Designing an antibody Fv against a PhoU domain-containing protein

The helical face of this PhoU domain-containing protein posed a mixed chemical problem. Acidic and basic side chains lay among methionine, tryptophan and leucine, so a binder had to cover greasy surface without stranding charges away from water. All structures were computed, as was every judgment of whether a change raised, lowered or preserved binding.

Target sequence: MDNELREHRANALLENPLFQEAFDVLKEDLMNRWSNSGSADLQARESIWLAMRLLDRIHGHLTSIIETGHMNKILDEQHPLI

Starting Fv: VH: QVQLVQSGAEVKKPGSSVKVSCKASGYTFSLYYINWVRQAPGQGLEWMGWIYPSIDFSYYNPKFKGRVTITADKSTSTAYMELSSLRSEDTAVYYCARSFDVGYMHYWGQGTTVTVSS VL: DIVMTQSPDSLAVSLGERATINCRSSQSLYVSLLGNELEWYQQKPGQPPKLLIYKASTRFSGVPDRFSGSGSGTDFTLTISSLQAEDVAVYYCFHDRSGPLTFGGGTKVEIK

Here is the predicted structure of the unmutated complex.
């Protein structure tokens, strides 16, 4: 039950239009700034890359909750039958 | 369930181009990276690049810069990899793989064999 | 580019015994706040690769407990604590630290 509720809430967040918009706006801004940065500014480029990775970590955590729920569901459906 | 289904095998002549498709299903296509990875016969894995479809942003391995183009069509949930100016060394199996981070490729397509021969 | 060097190139291990695979990177894979950006993939003959381990030591969902990852910085290890017949495969390390993402050369694991 707790895993099922966690999966439901994770899906609700990822499917939320404002959540998607927040990620898209931030990701696009970061990627554009990364594209437009000069090769001589390695520290700024590394900081932008880190920010993109931290943003992805939030998304990745929600995805991992869903993926763990899917694996548990598959395993339950594949119980040994006598 | 998450699935990535790739287009069929291709036989190409040197100097031509190939475009491999990767049809995604079972998830919200635009929210995840699609990577392209190839493997020449008897060789290891080689990362080619990724696309983040939500904002249509691609990043390429410099080894392939100028020859590879990675695109996505959100309306059909399909990613594409086009490799131009083909050489015999480009003979390989080409995989697409979904990730939620720039790595972390947890779902893979079945692979597409591209053979470049005269 | 970060170069990933695996050893050994091939490894023969008896069923039920421990298999140890090493991976070394030319630069540290550690990122403050993120940890070690190192992954392990398994590829069985005729199949696409399969994610086993990410962040150097975290098993992906559904991966058996006999697979474990360890190490930090530039030196990493994949351990199969008790080799099973289905573990015959090529194992690749992979980094997503920065720049172009690269795989190690692979380690073929066979039954002795």
């Amino acid at each position: 039950m707790d895993n099922e509720l966690r999966e439901h809430r994770a899906n609700a967040l990822l499917e939320n239009p404002l959540f998607q918009e927040a990620f898209d706006v931030l990701k696009e801004d970061l990627m554009n700034r990364w594209s437009n940065s000069g090769s001589a500014d390695l520290q700024a480029r590394e900081s932008i890359w880190l920010a993109m990775r931290l943003l992805d970590r939030i998304h990745g955590h929600l995805t991992s909750i869903i993926e763990t729920g899917h694996m548990n569901k598959i395993l339950d459906e594949q119980h040994p039958l006598i | 369930q998450v699935q990535l289904v790739q287009s069929g095998a291709e036989v190409k002549k040197p100097g031509s181009s190939v475009k491999v498709s990767c049809k995604a299903s079972g998830y919200t296509f635009s929210l995840y990276y699609i990577n392209w990875v190839r493997q020449a016969p008897g060789q290891g894995l080689e990362w080619m690049g990724w696309i983040y479809p939500s904002i249509d942003f691609s990043y390429y391995n410099p080894k392939f810069k100028g020859r590879v183009t990675i695109t996505a069509d959100k309306s059909t949930s399909t990613a594409y990899m086009e490799l131009s100016s083909l050489r015999s060394e480009d003979t390989a199996v080409y995989y697409c793989a979904r990730s939620f981070d720039v790595g972390y490729m947890h779902y893979w397509g079945q692979g597409t064999t591209v053979t470049v021969s005269s | 580019d970060i170069v990933m060097t695996q050893s050994p190139d091939s490894l023969a291990v008896s069923l039920g015994e421990r298999a140890t695979i090493n991976c070394r990177s030319s630069q540290s894979l550690y990122v403050s706040l993120l940890g070690n950006e190192l992954e392990w993939y398994q590829q069985k003959p005729g199949q696409p690769p399969k994610l086993l381990i990410y962040k150097a030591s975290t098993r992906f969902s559904g991966v058996p407990d006999r697979f474990s990852g360890s190490g930090s910085g530039t030196d990493f290890t994949l351990t199969i604590s008790s080799l099973q017949a289905e573990d015959v495969a090529v194992y690749y390390c992979f980094h997503d630290r920065s720049g172009p993402l690269t795989f190690g050369g692979g380690t073929k694991v066979e039954i002795k």

HC and LC mark the binder's heavy and light chains, each numbered sequentially; unprefixed residues belong to the target. Each mutant was made from the parent, the best design so far, and substitutions carried forward only where stated.

1. HC Y33W, Y52Q, S54Y and F100Q came first. HC Tyr33 had hydrogen-bonded to Lys27 and Asp56, HC Tyr52 had covered Lys27 and Met31, HC Ser54 had bonded to Asp24, and HC Phe100 had rested on Gly60 and Thr63. In prediction, this mutant looked like a large step backward. No reliable pose emerged, so no single substitution could be blamed.

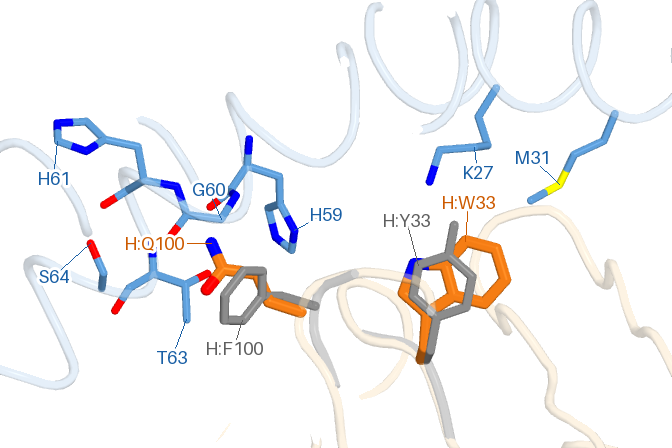
HC F100Q and Y33W are overlaid on the parent's pose near Lys27, Met31, Gly60 and Thr63, with old side chains gray, new ones orange and target residues blue. Each close-up shows one of several predicted models, with close polar atoms joined by dashes; a bond that most other predictions lack is treated as absent in the text.

2. HC I55P replaced an isoleucine lying against Asp24, Lys27, Glu28 and Met31, while LC D96E lengthened a salt-bridge partner of Arg53. The predicted complex was looser than the parent's. LC Glu96 kept the bridge, but HC Pro55 reached only Glu28, suggesting that proline fitted this stretch of helix poorly.

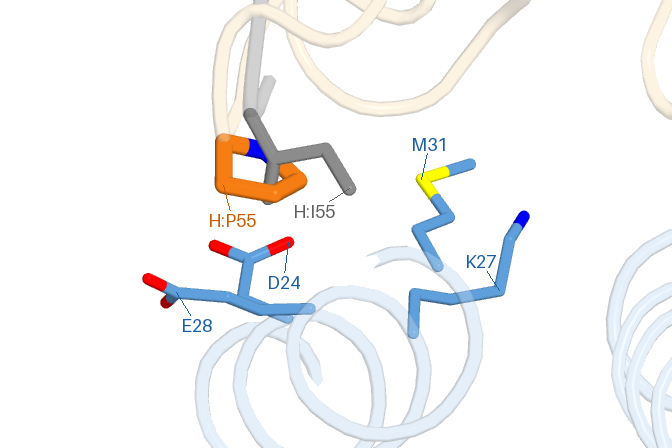
HC I55P is shown with Asp24, Lys27, Glu28 and Met31.

3. HC L31K, S54R and F57V joined LC E37W. The old HC residues had met Gln20, Asp24 and the Met31/Trp34/Ser35 patch, respectively; LC Glu37 had paired with Arg53 and Arg57. The resulting binder was expected to grip far less firmly. Its placement was too uncertain to reveal why.

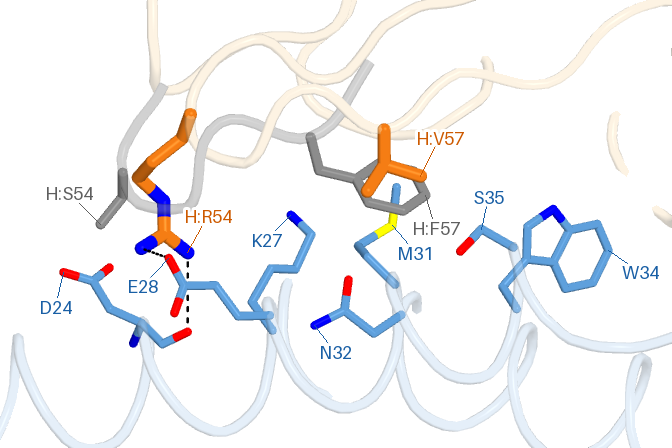
HC F57V and S54R are shown with Asp24, Met31, Trp34 and Ser35.

4. HC I55K put a charge on the helix between Asp24 and Met31, and HC F100T shrank the side chain over Gly60 and Thr63. The prediction marked a step backward. HC Thr100 kept both neighbors and HC Lys55 paired with Glu28, but HC Lys55 and HC Trp50 both left Met31. An exposed salt bridge, competing with water, may not have repaid the lost packing.

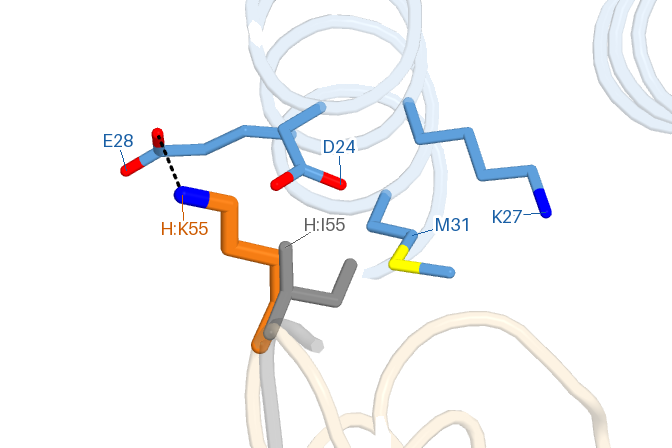
HC I55K is shown with Asp24, Lys27, Glu28 and Met31.

5. HC F57L, Y59V, R98N and F100Y altered two aromatics on Trp34, the salt-bridge partner of Glu67, and the ring over Gly60. The complex was predicted to be looser. Without a dependable pose, the cause remained open.

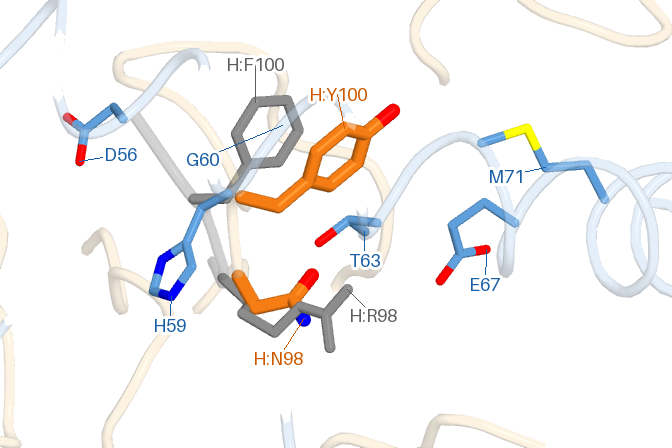
HC F100Y and R98N are shown with Gly60, Thr63 and Glu67.

6. HC Y52E and Y59M removed rings from Lys27/Met31 and Trp34. Alongside them came LC S61T, at a residue grazing Glu67, and LC R97N, at the partner of Glu46. The computed grip was much weaker. No trustworthy pose was found, though surrendering two rings and an ion pair was plausibly costly.

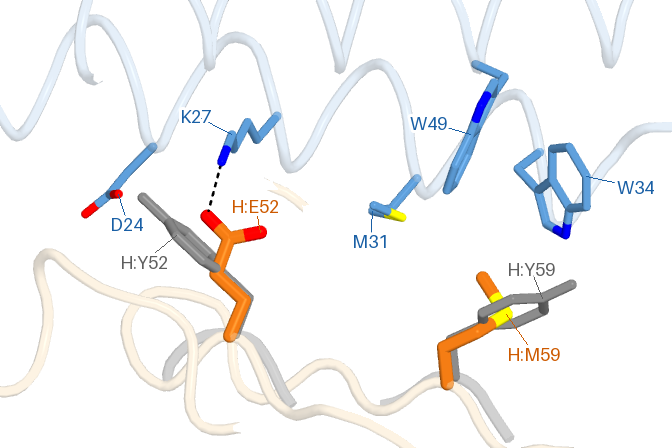
HC Y52E and Y59M are shown with Lys27, Met31 and Trp34.

7. HC D101Y and LC D96W exchanged two aspartates, both paired with Arg53, for aromatics; HC Asp101 had also sat close to the like-charged Asp56. The modelled mutant was a setback. The rings settled on Asp56 and Arg53, respectively, the pose shifted, and LC Glu37 lost its bridge to Arg57. Removing both carboxylates together probably cost more than relieving the repulsion gained.

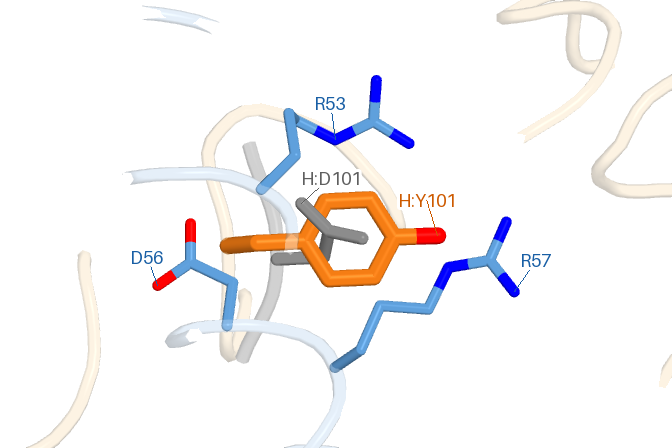
HC D101Y is shown with Arg53, Asp56 and Arg57.

8. HC S54G removed a hydrogen bond to Asp24, and LC S98T enlarged a residue that only brushed Trp49. The predicted complex was about as tight as the parent's, and the parent stayed. Both new residues made marginal contact, but HC Tyr52 now bonded to Asp24, perhaps compensating for the serine.

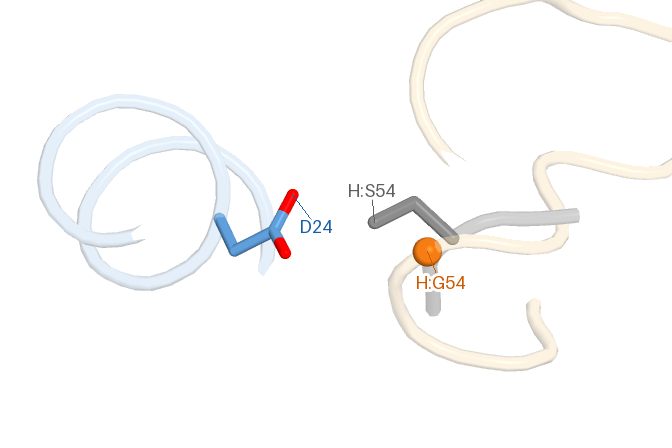
HC S54G is shown with Asp24.

9. HC Y33N, D101L and V102Y joined LC L33K. The HC originals had bonded to Lys27 and Asp56, paired with Arg53, and lain against Trp49 and Arg53, respectively; LC Leu33 had touched Leu54. This binder was expected to hold far less firmly. It had no credible pose, possibly because so many central contacts changed together.

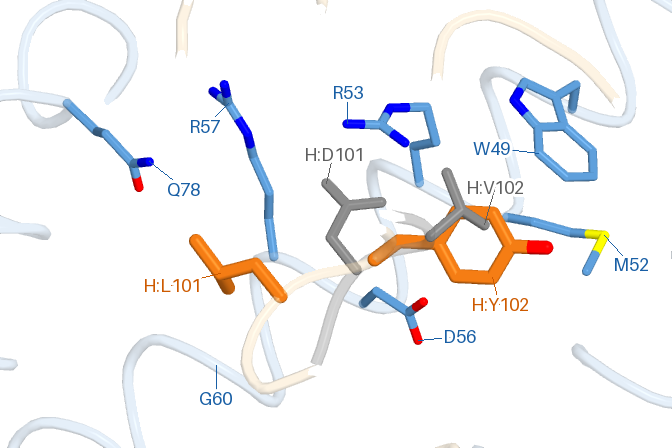
HC D101L and V102Y are shown with Trp49, Arg53 and Asp56.

10. HC S54T added a methyl beside Asp24, and HC F57R replaced the ring on Met31, Trp34 and Ser35. The mutant looked like a predicted loss. HC Thr54 touched Asp24 without the hydrogen bond. HC Arg57 kept Met31 and bonded to Asn32, but HC Tyr52 and HC Ile55 slipped off Met31. Thinner nonpolar cover there may have contributed.

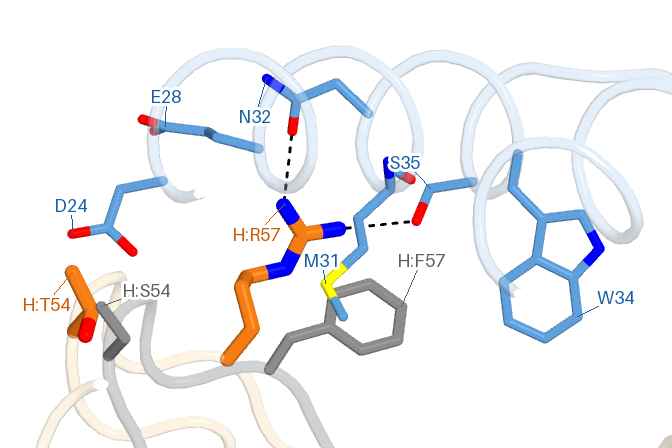
HC F57R and S54T are shown with Asp24, Met31, Asn32 and Trp34.

11. HC L31R replaced a leucine resting on Gln20, and HC F100Y added a hydroxyl to the ring over Gly60 and Thr63. The complex was predicted to be tighter, and this mutant became the parent. HC Arg31 retained Gln20, formed a salt bridge with Asp24 and made a backbone hydrogen bond with His59, whereas HC Tyr100 kept only Gly60. Arginine's long stem and charged tip, adding an ion pair while preserving packing, were the likelier explanation, although neither substitution was tested alone.

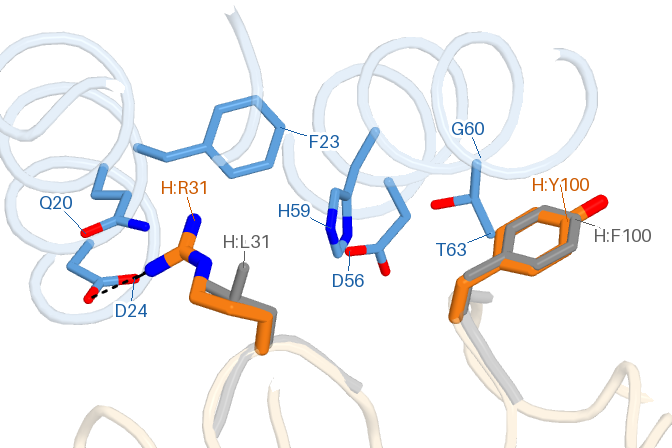
HC L31R and F100Y are shown with Gln20, Asp24, His59 and Gly60.

12. HC S54T, R98N and Y100A changed residues on Asp24, Glu67 and Gly60, respectively, while LC S61Y enlarged one skimming Thr68, Met71 and Asn72. The modelled grip was far weaker. LC Tyr61 gained packing on Thr68 and a hydrogen bond to Asn72, but the three new HC residues made little or no contact. A peripheral gain apparently could not offset those losses.

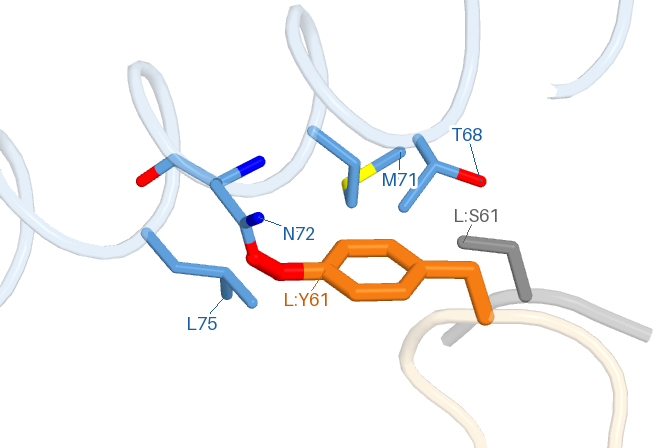
LC S61Y is shown with Thr68, Met71 and Asn72.

13. HC S54G and I55V trimmed residues on Asp24 and Lys27/Glu28/Met31. LC E37W and D96P removed two carboxylates paired with Arg53, the first also with Arg57. In prediction this was an improvement, and all four substitutions carried forward. LC Trp37 lay against Trp49 and Arg53, LC Pro96 grazed Trp49, and HC Val55 met Asp24 and Glu28. HC Gly54 made scant contact, but HC Tyr52 again bonded to Asp24. Unlike in mutant 7, HC Asp101 still paired with Arg53, so one carboxylate plus an indole, whose flat face suits arginine, may have sufficed.

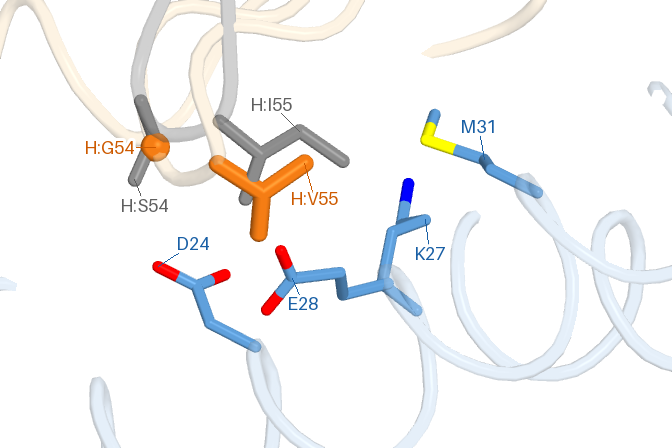
HC I55V and S54G are shown with Asp24, Lys27, Glu28 and Met31.

14. HC Y52M removed the ring on Asp24, Lys27 and Met31, and HC D101G removed Arg53's remaining salt-bridge partner. LC V31S and P96I changed two neighbors of Trp49. The predicted complex was much looser. No pose was convincing, though an unpaired Arg53 was one plausible liability.

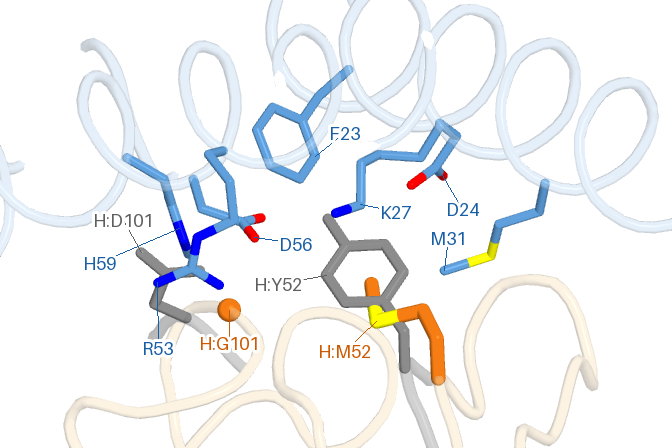
HC Y52M and D101G are shown with Asp24, Lys27, Met31 and Arg53.

15. HC Y32H, Y59F and Y100E replaced tyrosines on Thr63, Trp34 and Gly60, respectively, and LC R97W replaced the partner of Glu46. The binder was expected to grip far less firmly. In a shifted pose, HC Phe59 and LC Trp97 both lay against Trp49, but HC His32 had no stable contact and HC Glu100 approached Glu67. That repulsion and the lost Glu46 bridge probably outweighed the added packing.

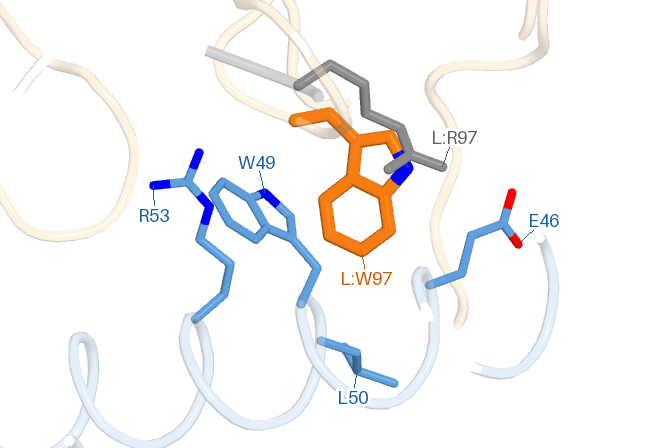
LC R97W is shown with Glu46, Trp49, Leu50 and Arg53.

16. HC R31Y, Y52G, F57W and Y59V changed two polar partners of Asp24 and the rings on Met31/Ser35 and Trp34. Computationally, this was a large step backward. The pose was unresolved, but leaving Asp24 without either partner may have contributed.

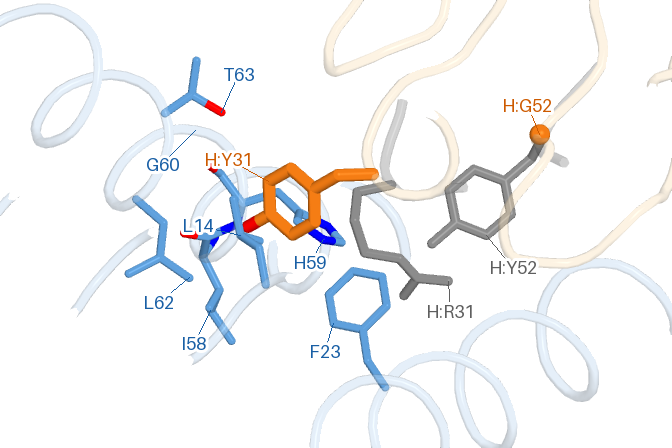
HC R31Y and Y52G are overlaid on the parent's pose near Leu14, Phe23 and His59.

17. HC S30T and F57L altered residues grazing Gln20 and covering Met31/Ser35. LC V31L enlarged a residue on Trp49, and LC S98T one with no lasting contact. The complex was predicted to be tighter, and this mutant became the parent. The pose shifted: HC Leu57 met Glu28 and Met31, LC Leu31 reached Leu50 and Arg53, and both threonines stayed marginal. HC Trp50 and HC Val102 gained Trp49, and LC Leu34 regained Leu54. Better nonpolar fit along that helix likely outweighed losing HC Tyr32's hydrogen bond to Thr63, though no substitution was isolated.

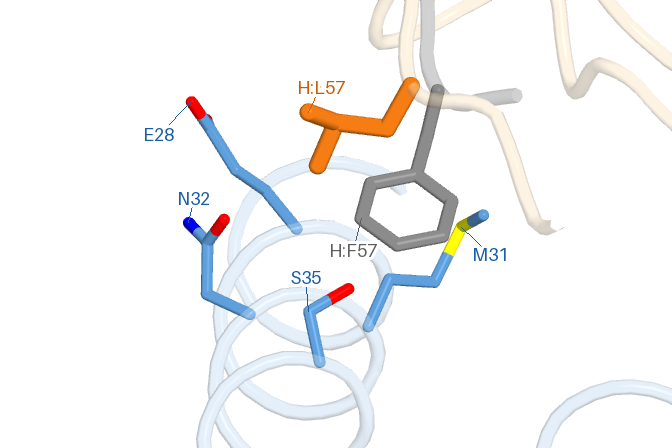
HC F57L is shown with Glu28, Met31, Asn32 and Ser35.

18. HC Y33F deleted the hydroxyl bonded to Lys27 and Asp56, HC G54F added bulk beside Asp24, HC Y100L replaced the ring on Gly60, and LC L33G removed a side chain brushing Leu81. The computed grip was far weaker. No reliable pose remained; lost hydrogen bonds or crowding were possible causes.

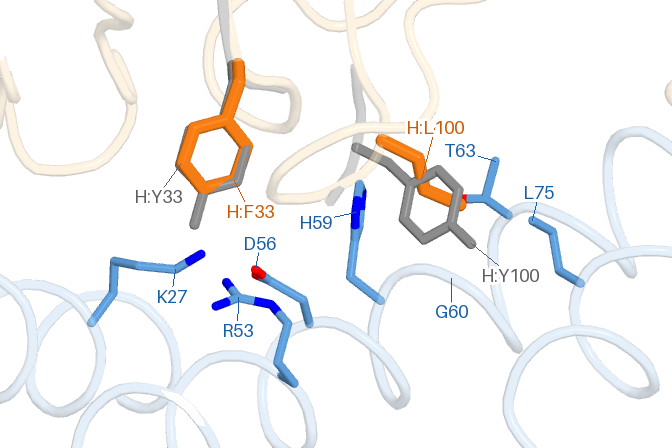
HC Y100L and Y33F are overlaid on the parent's pose near Lys27, Asp56 and Gly60.

Mutant 17 was the best design, with a confidently modelled interface and far better predicted binding than the start. It carried HC S30T, L31R, S54G, I55V, F57L and F100Y, with LC V31L, E37W, D96P and S98T.

Final Fv: VH: QVQLVQSGAEVKKPGSSVKVSCKASGYTFTRYYINWVRQAPGQGLEWMGWIYPGVDLSYYNPKFKGRVTITADKSTSTAYMELSSLRSEDTAVYYCARSYDVGYMHYWGQGTTVTVSS VL: DIVMTQSPDSLAVSLGERATINCRSSQSLYLSLLGNWLEWYQQKPGQPPKLLIYKASTRFSGVPDRFSGSGSGTDFTLTISSLQAEDVAVYYCFHPRTGPLTFGGGTKVEIK

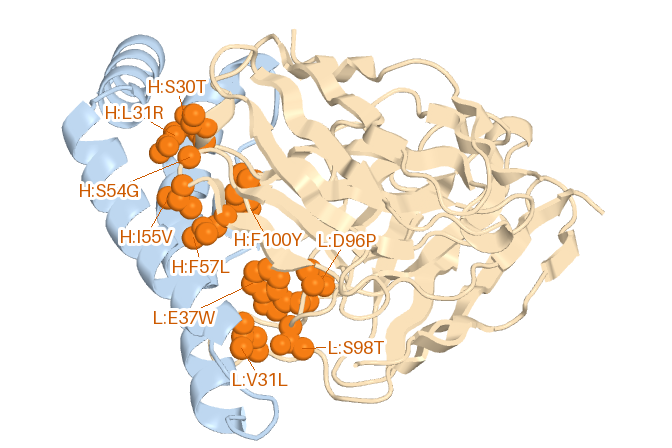
The final complex is shown with the target pale blue, the binder pale orange and substituted side chains as orange spheres.

The predictions favored nonpolar packing surrounded by well-placed charges. The preferred salt bridges joined HC Arg31 to Asp24, HC Arg98 to Glu67, HC Asp101 to Arg53, and LC Arg97 to Glu46. HC Tyr33 supplied a hydroxyl for Lys27 and Asp56, while aromatics at HC 32, 52, 59 and 100 covered Thr63, Met31, Trp34 and Gly60, respectively. Modest aliphatic side chains suited HC 55 and 57, and glycine sufficed at HC 54. The helix from Trp49 to Arg57 was best served by tryptophans at HC 50 and LC 37, valine at HC 102 and leucines at LC 31 and 34.

The predictions disfavored mutants that lost those four salt bridges, removed the ring at HC 33, 52 or 100, placed an acid near Glu67, or put proline at HC 55 or a positive charge at HC 55 or 57. Because substitutions always came in groups, each of these preferences remained an inference.